The target was an EthD family reductase from bacteria, or possibly one domain of it.

Target sequence: MVRITVLYPAGEGKKFDHDYYVRKHMALVRQRLGKYGLVRTEVDKGVAGGAPGAPAPYVTAGHLYFNALADFQKGMGEHGKEIMADVPNYTNIQPQIQISEIIG

Starting minibinder sequence: SVKEYKKIIASSKDGPIMRQFKPFLIAMLRFYEENNEDSEDGEEILESIVNMYVSFKELDENQ

The two are predicted to dock like this:
Amino acid sequence: MVRITVLYPAGEGKKFDHDYYVRKHMALVRQRLGKYGLVRTEVDKGVAGGAPGAPAPYVTAGHLYFNALADFQKGMGEHGKEIMADVPNYTNIQPQIQISEIIG
Amino acid sequence: SVKEYKKIIASSKDGPIMRQFKPFLIAMLRFYEENNEDSEDGEEILESIVNMYVSFKELDENQ
């Protein structure tokens, strides 16, 4: 099983609409990618950093779970344009993406 | 070929969207080359990666 993690870094002048992301964007993702083996999605709201008093380095993280990376690749190949075109509707943050294999 | 696609993607002029996702596309091509090139679905997977590249270029052009 693989997890695609989409991280939205905190910063001055950065905006993120959590309600839209949860209710609209991730619903679009499930609606379009569900037939490509998407297992589940999760959305995290940043609370704090790891050091005492540190702010969260990321305001939001979205997680997509797929049985295989190839399934994600096929779904994004078909629907990636529509999914990515929705990003300006909830944020001006350039996301960082990590692909992880779940080993535990 | 995967080598040709890696070169095309690496040398392309980037708007904001392609700049952020170019390393990701190259990583996906490397994963494909190592794991899926000889698979039954290999041609479809490569086409999907290429479609992502085209889509991200189009989004930059429409910004």

All structures and binding outcomes described here were computed, and none was measured.

The first mutant, F21D+L59M, altered the second and third helices of the starting binder, which had no reliably modelled position on the target and hence no assignable contacts. It was predicted to associate less readily than the starting design. Its placement also remained uncertain, so contacts could not explain the result, and the starting sequence stayed the working design.

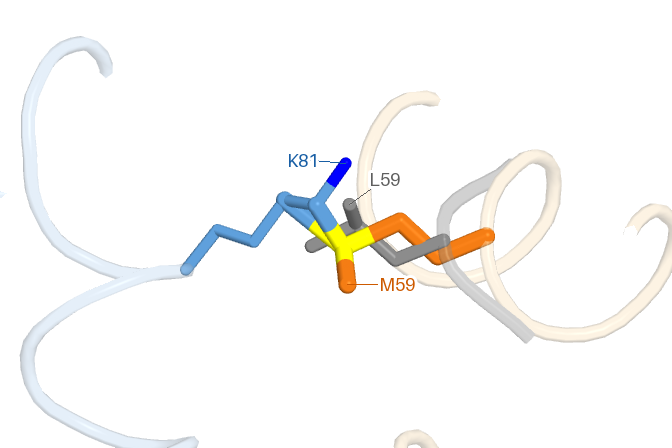
L59M beside target K81, with the old binder laid onto the new pose, the old side chain in gray, the new one in orange and target residues in blue. These views use one predicted model apiece and draw its polar contacts as dashes; some don't hold up in repeat predictions, and the text doesn't count them.

E44Q+L59F changed two residues of the binder's third helix, neither with known partners. The predicted hold on the target was weaker. The mutant had lost a negative charge and gained an aromatic ring, but without a dependable model of the complex neither change could be blamed.

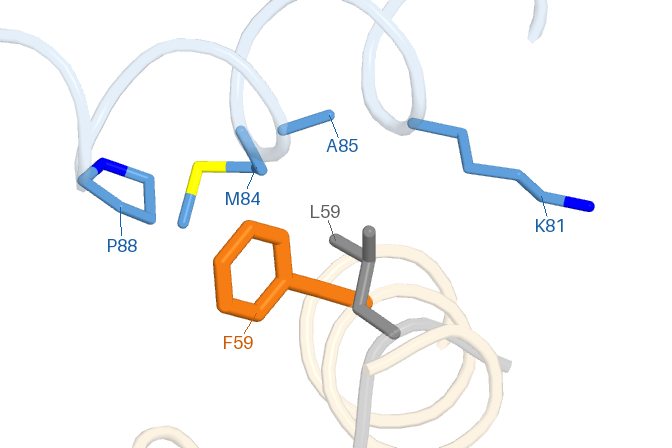
L59F with target K81, M84, A85 and P88.

E44R acted alone on the same unplaced glutamate. Predicted engagement of the target waned. The binder still found no definite position, although the result suggested that a positive charge suited this site less well than a negative one.

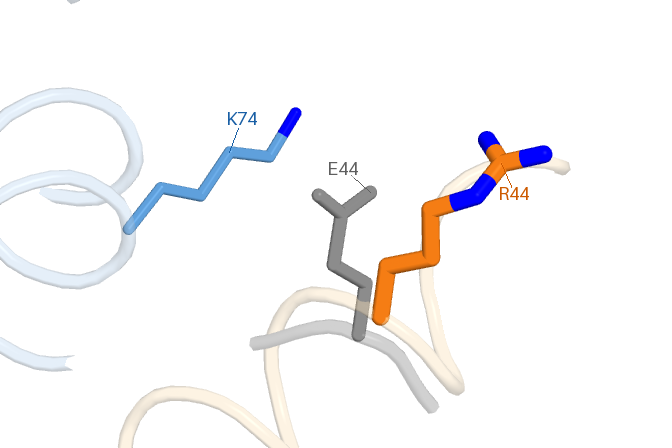
E44R with target K74.

N36Q lengthened an asparagine in the binder's second helix, likewise without assignable contacts. The edit was predicted to improve binding greatly, and the mutant became the working design. The complex could now be modelled with confidence, with binder Q36 hydrogen bonded to Q73 on a target helix. The extra methylene plausibly let the amide reach this partner.

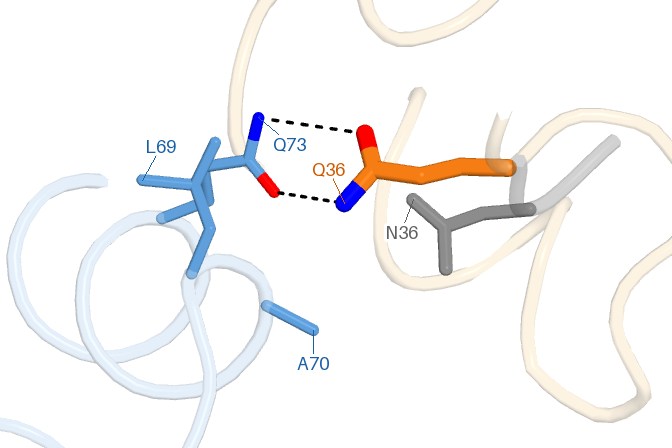
N36Q with target L69, A70 and Q73.

G42A added a methyl group in the binder's third helix, where the glycine had no persistent contact with the target. It was predicted to be roughly neutral for binding and was not retained. The alanine made no lasting contact either, and its greater helix propensity apparently offered little here.

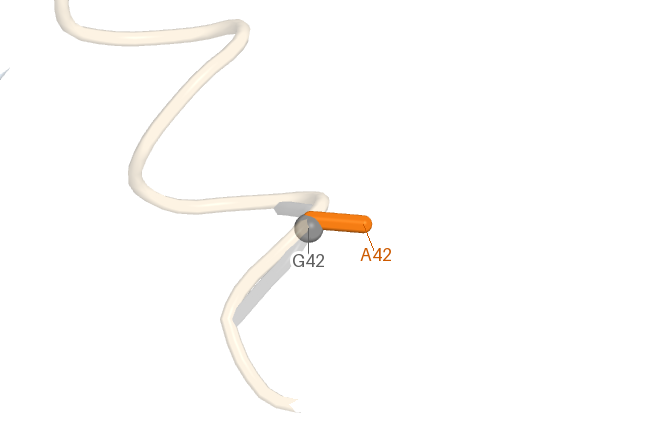
G42A, with no target residue close enough to be drawn.

M18I+S48G combined an edit in the binder's second helix, where M18 made no steady contact, with one in the third, where S48 grazed target Q73, K74 and G77. With both present, the predicted hold tightened, and the pair entered the working design. I18 stayed clear of the target and G48 grazed the same residues, but binder I45 and I49 now rested against target Q73. Removing the serine side chain may have let the helices settle closer together, although the two edits were not tested separately.

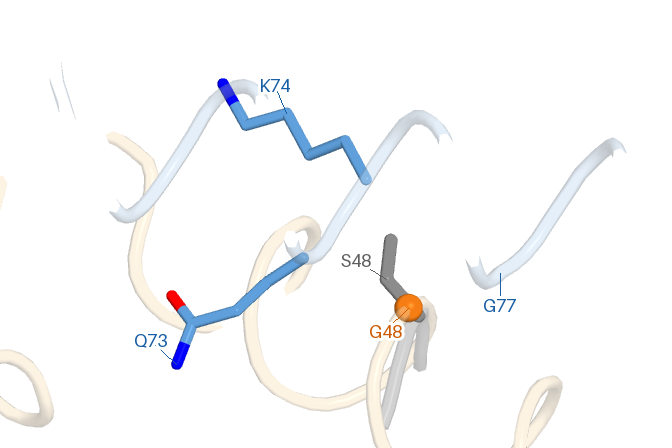
S48G with target Q73, K74 and G77.

M28L replaced a methionine in the binder's second helix that lay against target Q73 and the strand residue I99. The mutant was predicted to associate about as readily as the working design and was set aside. The shorter, branched leucine only brushed those residues, which suggested that close packing here was dispensable.

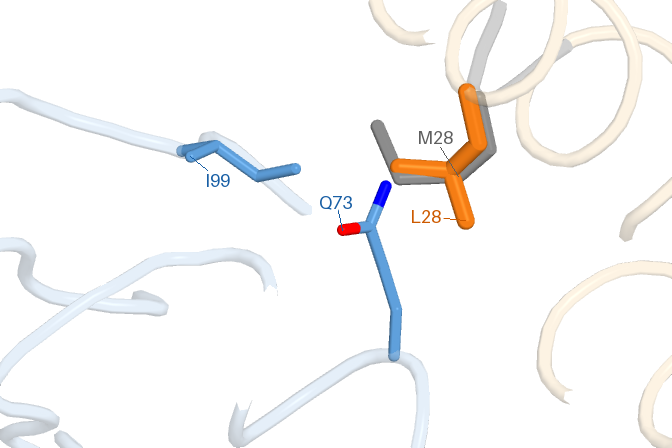
M28L with target Q73 and I99.

Q36L+S55R removed the binder's hydrogen bond to target Q73 and replaced a third-helix serine that lay against target K81. The predicted hold was far weaker, and the mutant could no longer be placed reliably. Leucine cannot form side-chain hydrogen bonds, and arginine would bring bulk and positive charge next to a lysine. Either could have accounted for the loss.

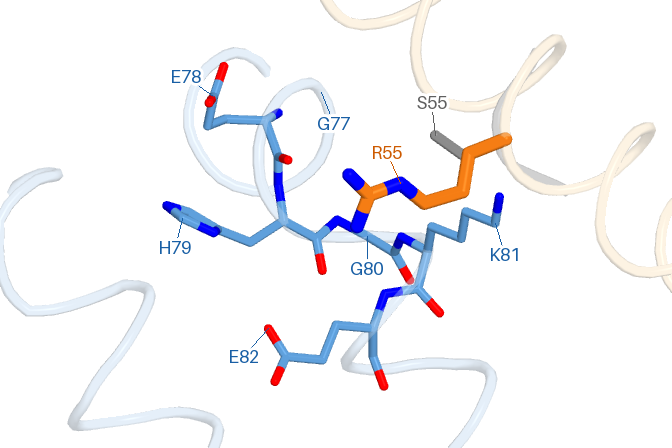
S55R with target G77 through E82, the mutant laid onto the earlier design's pose.

D41W+L59Y altered the binder's loop aspartate, which formed a salt bridge with target K74, and a third-helix leucine nestled against target K81, M84 and A85. Predicted engagement waned sharply, and no well-defined complex remained. Tryptophan could not preserve the charge pair, and tyrosine may have been too large for the leucine's site, but their shares of the loss were unresolved.

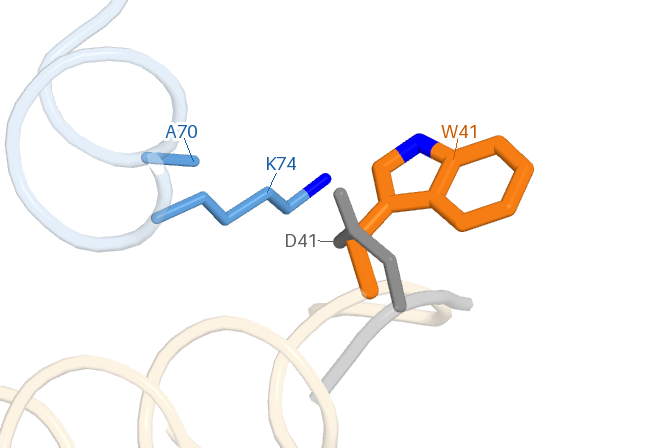
D41W with target A70 and K74, the mutant laid onto the earlier design's pose.

K6I+S55G changed a lysine in the binder's first helix, which had no regular target contact, and the serine resting on target K81. The pair was predicted to improve binding and was carried forward. I6 also stayed off the target, while G55 only skimmed K81 and binder E58 now lay against that lysine. Clearing position 55 may have made room for the glutamate's contact, though an indirect effect of K6I could not be excluded.

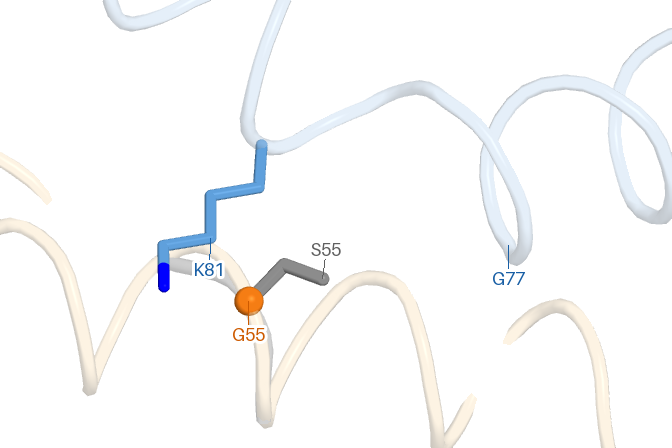
S55G with target G77 and K81.

Q20T+I49Q edited the binder's second-helix glutamine, which touched Q94 in a target loop, and the third-helix isoleucine lying on target Q73. The combination was predicted to be highly detrimental to binding. T20 hydrogen bonded to target Q94 and touched P95, Q49 still met Q73, and binder M28 gained contact with target F72, but binder E58 lost its packing against K81. The binder may have shifted unfavorably, though these contacts did not readily explain so large a loss.

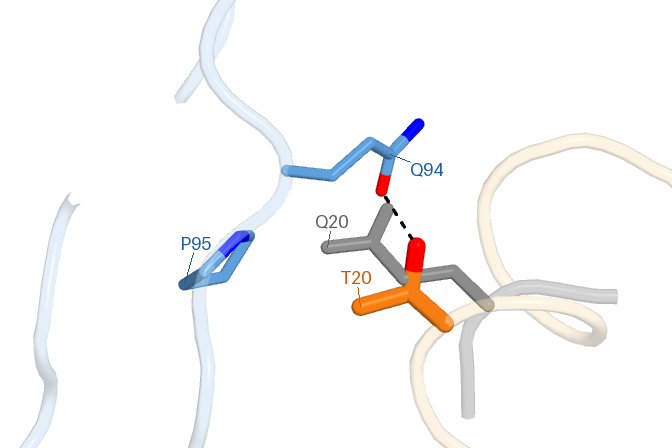
Q20T with target Q94 and P95.

M28L was then tried in the updated working design, where the methionine still lay against target Q73 and I99. With leucine present, the predicted hold stayed about the same, and methionine was kept. Both contacts again became marginal, supporting the inference that this position tolerated either hydrophobic side chain.

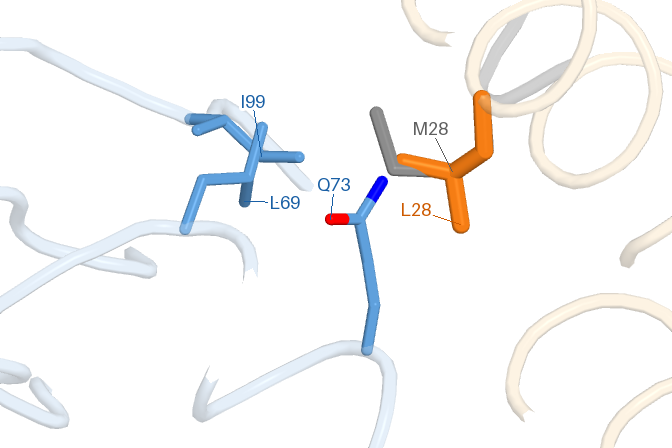
M28L with target L69, Q73 and I99.

F31Y added a hydroxyl to a ring in the binder's second helix that leaned on target L69. The mutant was predicted to associate about as readily as the working design and was not adopted. Tyrosine kept the contact, so the ring presumably supplied what mattered.

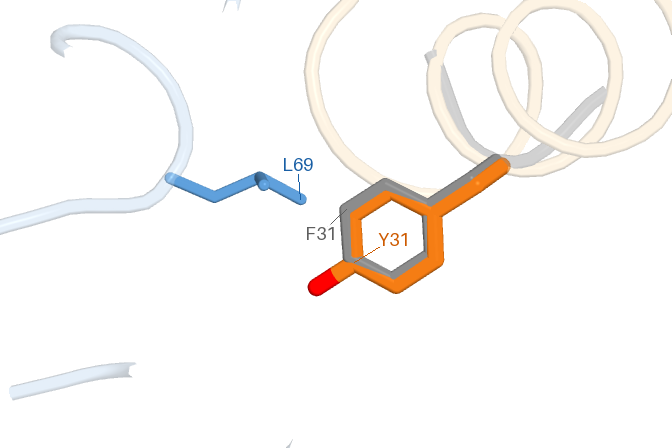
F31Y with target L69.

Q36P+I49L replaced two binder residues that met target Q73, one by a hydrogen bond and the other by packing. The predicted hold was much weaker, and the binder's position became uncertain. Proline removes the side-chain amide and tends to disrupt helices, making it the likelier cause, although the conservative leucine edit was not tested alone.

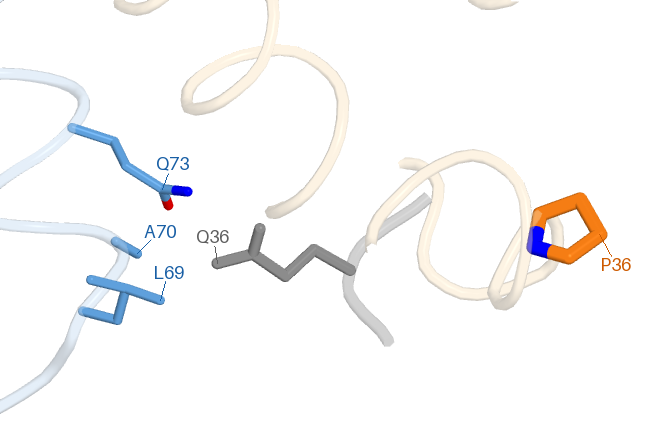
Q36P with target L69, A70 and Q73, the mutant laid onto the earlier design's pose.

G48S+G55S restored both serines in the binder's third helix, where G48 had grazed target Q73, K74 and G77, and G55 had skimmed K81. Predicted engagement waned. S48 kept the same light contacts and S55 pressed on K81, but binder M28, I45 and F56 lost their packing against target I99, Q73 and G80, respectively. Because I6 and I18 were still present, this mutant showed that at least one glycine mattered, probably by allowing neighboring side chains to reach the target.

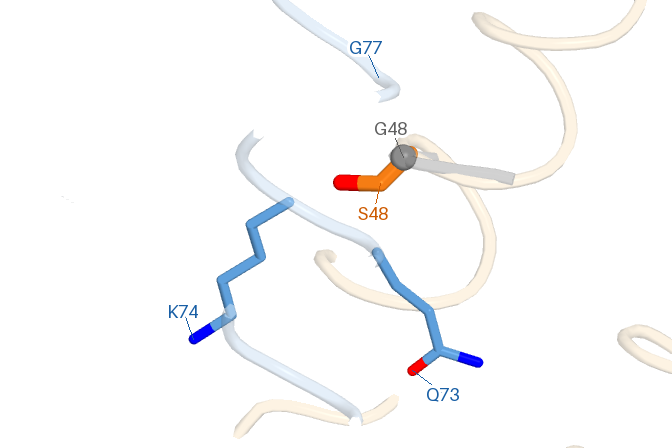
G48S with target Q73, K74 and G77.

Q20H+D41Q changed the binder glutamine touching target Q94 and the aspartate paired with target K74. The edits were predicted to impair binding. H20 kept the Q94 contact and hydrogen bonded to the backbone of target P95, while Q41 formed a hydrogen bond to K74 in place of the salt bridge. A neutral amide was plausibly a poorer partner for lysine, but the histidine may also have contributed.

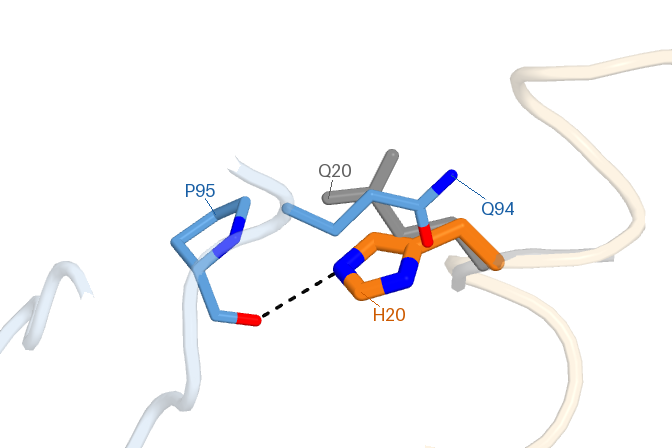
Q20H with target Q94 and P95.

I49S shortened the binder isoleucine that rested on target Q73. It was predicted to be detrimental to binding. The serine hydrogen bonded to Q73, but this apparently did not compensate for the lost nonpolar bulk, which may have supported both the interface and the binder's own fold.

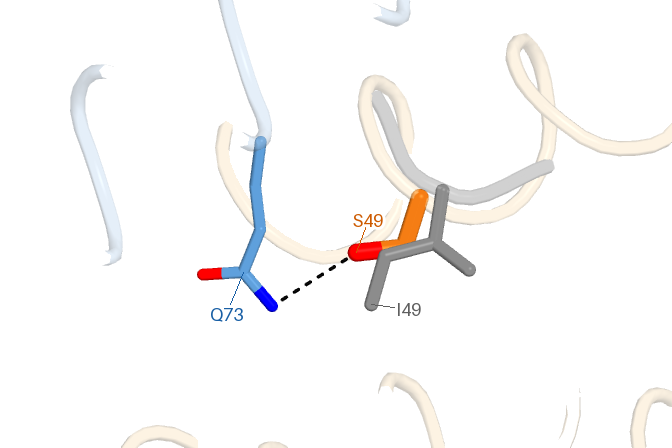
I49S with target Q73.

Q20H+L59Y altered the binder glutamine beside target Q94 and the leucine set against target K81, M84 and A85. With both present, the predicted hold loosened greatly. H20 still touched Q94, whereas Y59 kept K81 and A85 but lost M84. Tyrosine may have fitted this hydrophobic site poorly, consistent with the large loss in D41W+L59Y, although it was never tested alone.

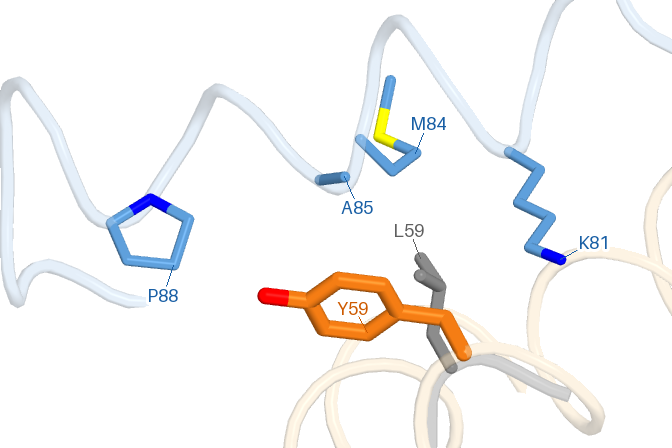
L59Y with target K81, M84, A85 and P88.

The best design overall carried K6I+M18I+N36Q+S48G+S55G. It was predicted to bind far better than the starting sequence, through a confidently modelled interface.

Final sequence: SVKEYIKIIASSKDGPIIRQFKPFLIAMLRFYEENQEDSEDGEEILEGIVNMYVGFKELDENQ

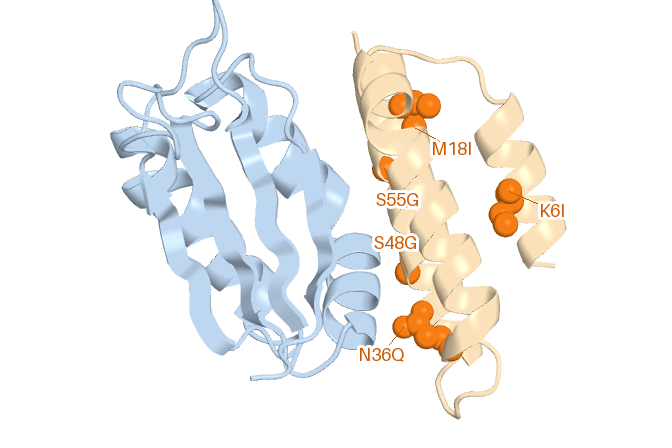
The final complex, with the target in pale blue, the binder in pale orange and side chains that differ from the start as orange spheres.

The predictions favored a binder that covered the target's helical surface from L69 to A85 and the nearby strand residues with hydrophobic side chains. From the binder's second helix, F21 met target M84 and I97, F24 met F72, I97 and I99, M28 met Q73 and I99, and F31 met L69. From the third, I45 met target A70 and Q73, I49 met Q73, M52 met M76, F56 met G80 and M84, and L59 met K81, M84 and A85. Leucine was tolerated at binder position 28 and tyrosine at 31, whereas several other members of this surface were never varied.

Among polar contacts, the predictions most clearly favored glutamine at binder position 36, hydrogen bonded to target Q73. They were also consistent with a preference for acidic residues opposite the target's lysines, with binder D41 and E44 pairing with K74 and E58 with K81. Binder Q20 and N51 touched target Q94 and G77, respectively. Glycine was favored at one or both of binder positions 48 and 55, where the helices ran close together.

The predictions argued against arginine at binder position 44 and serine at 49. Less certainly, because the edits came in pairs, they discouraged replacing F21, Q20, D41 or L59, placing leucine or proline at 36, and placing arginine at 55. An added hydrogen bond was not in itself a predicted gain, particularly when it replaced nonpolar packing or a salt bridge.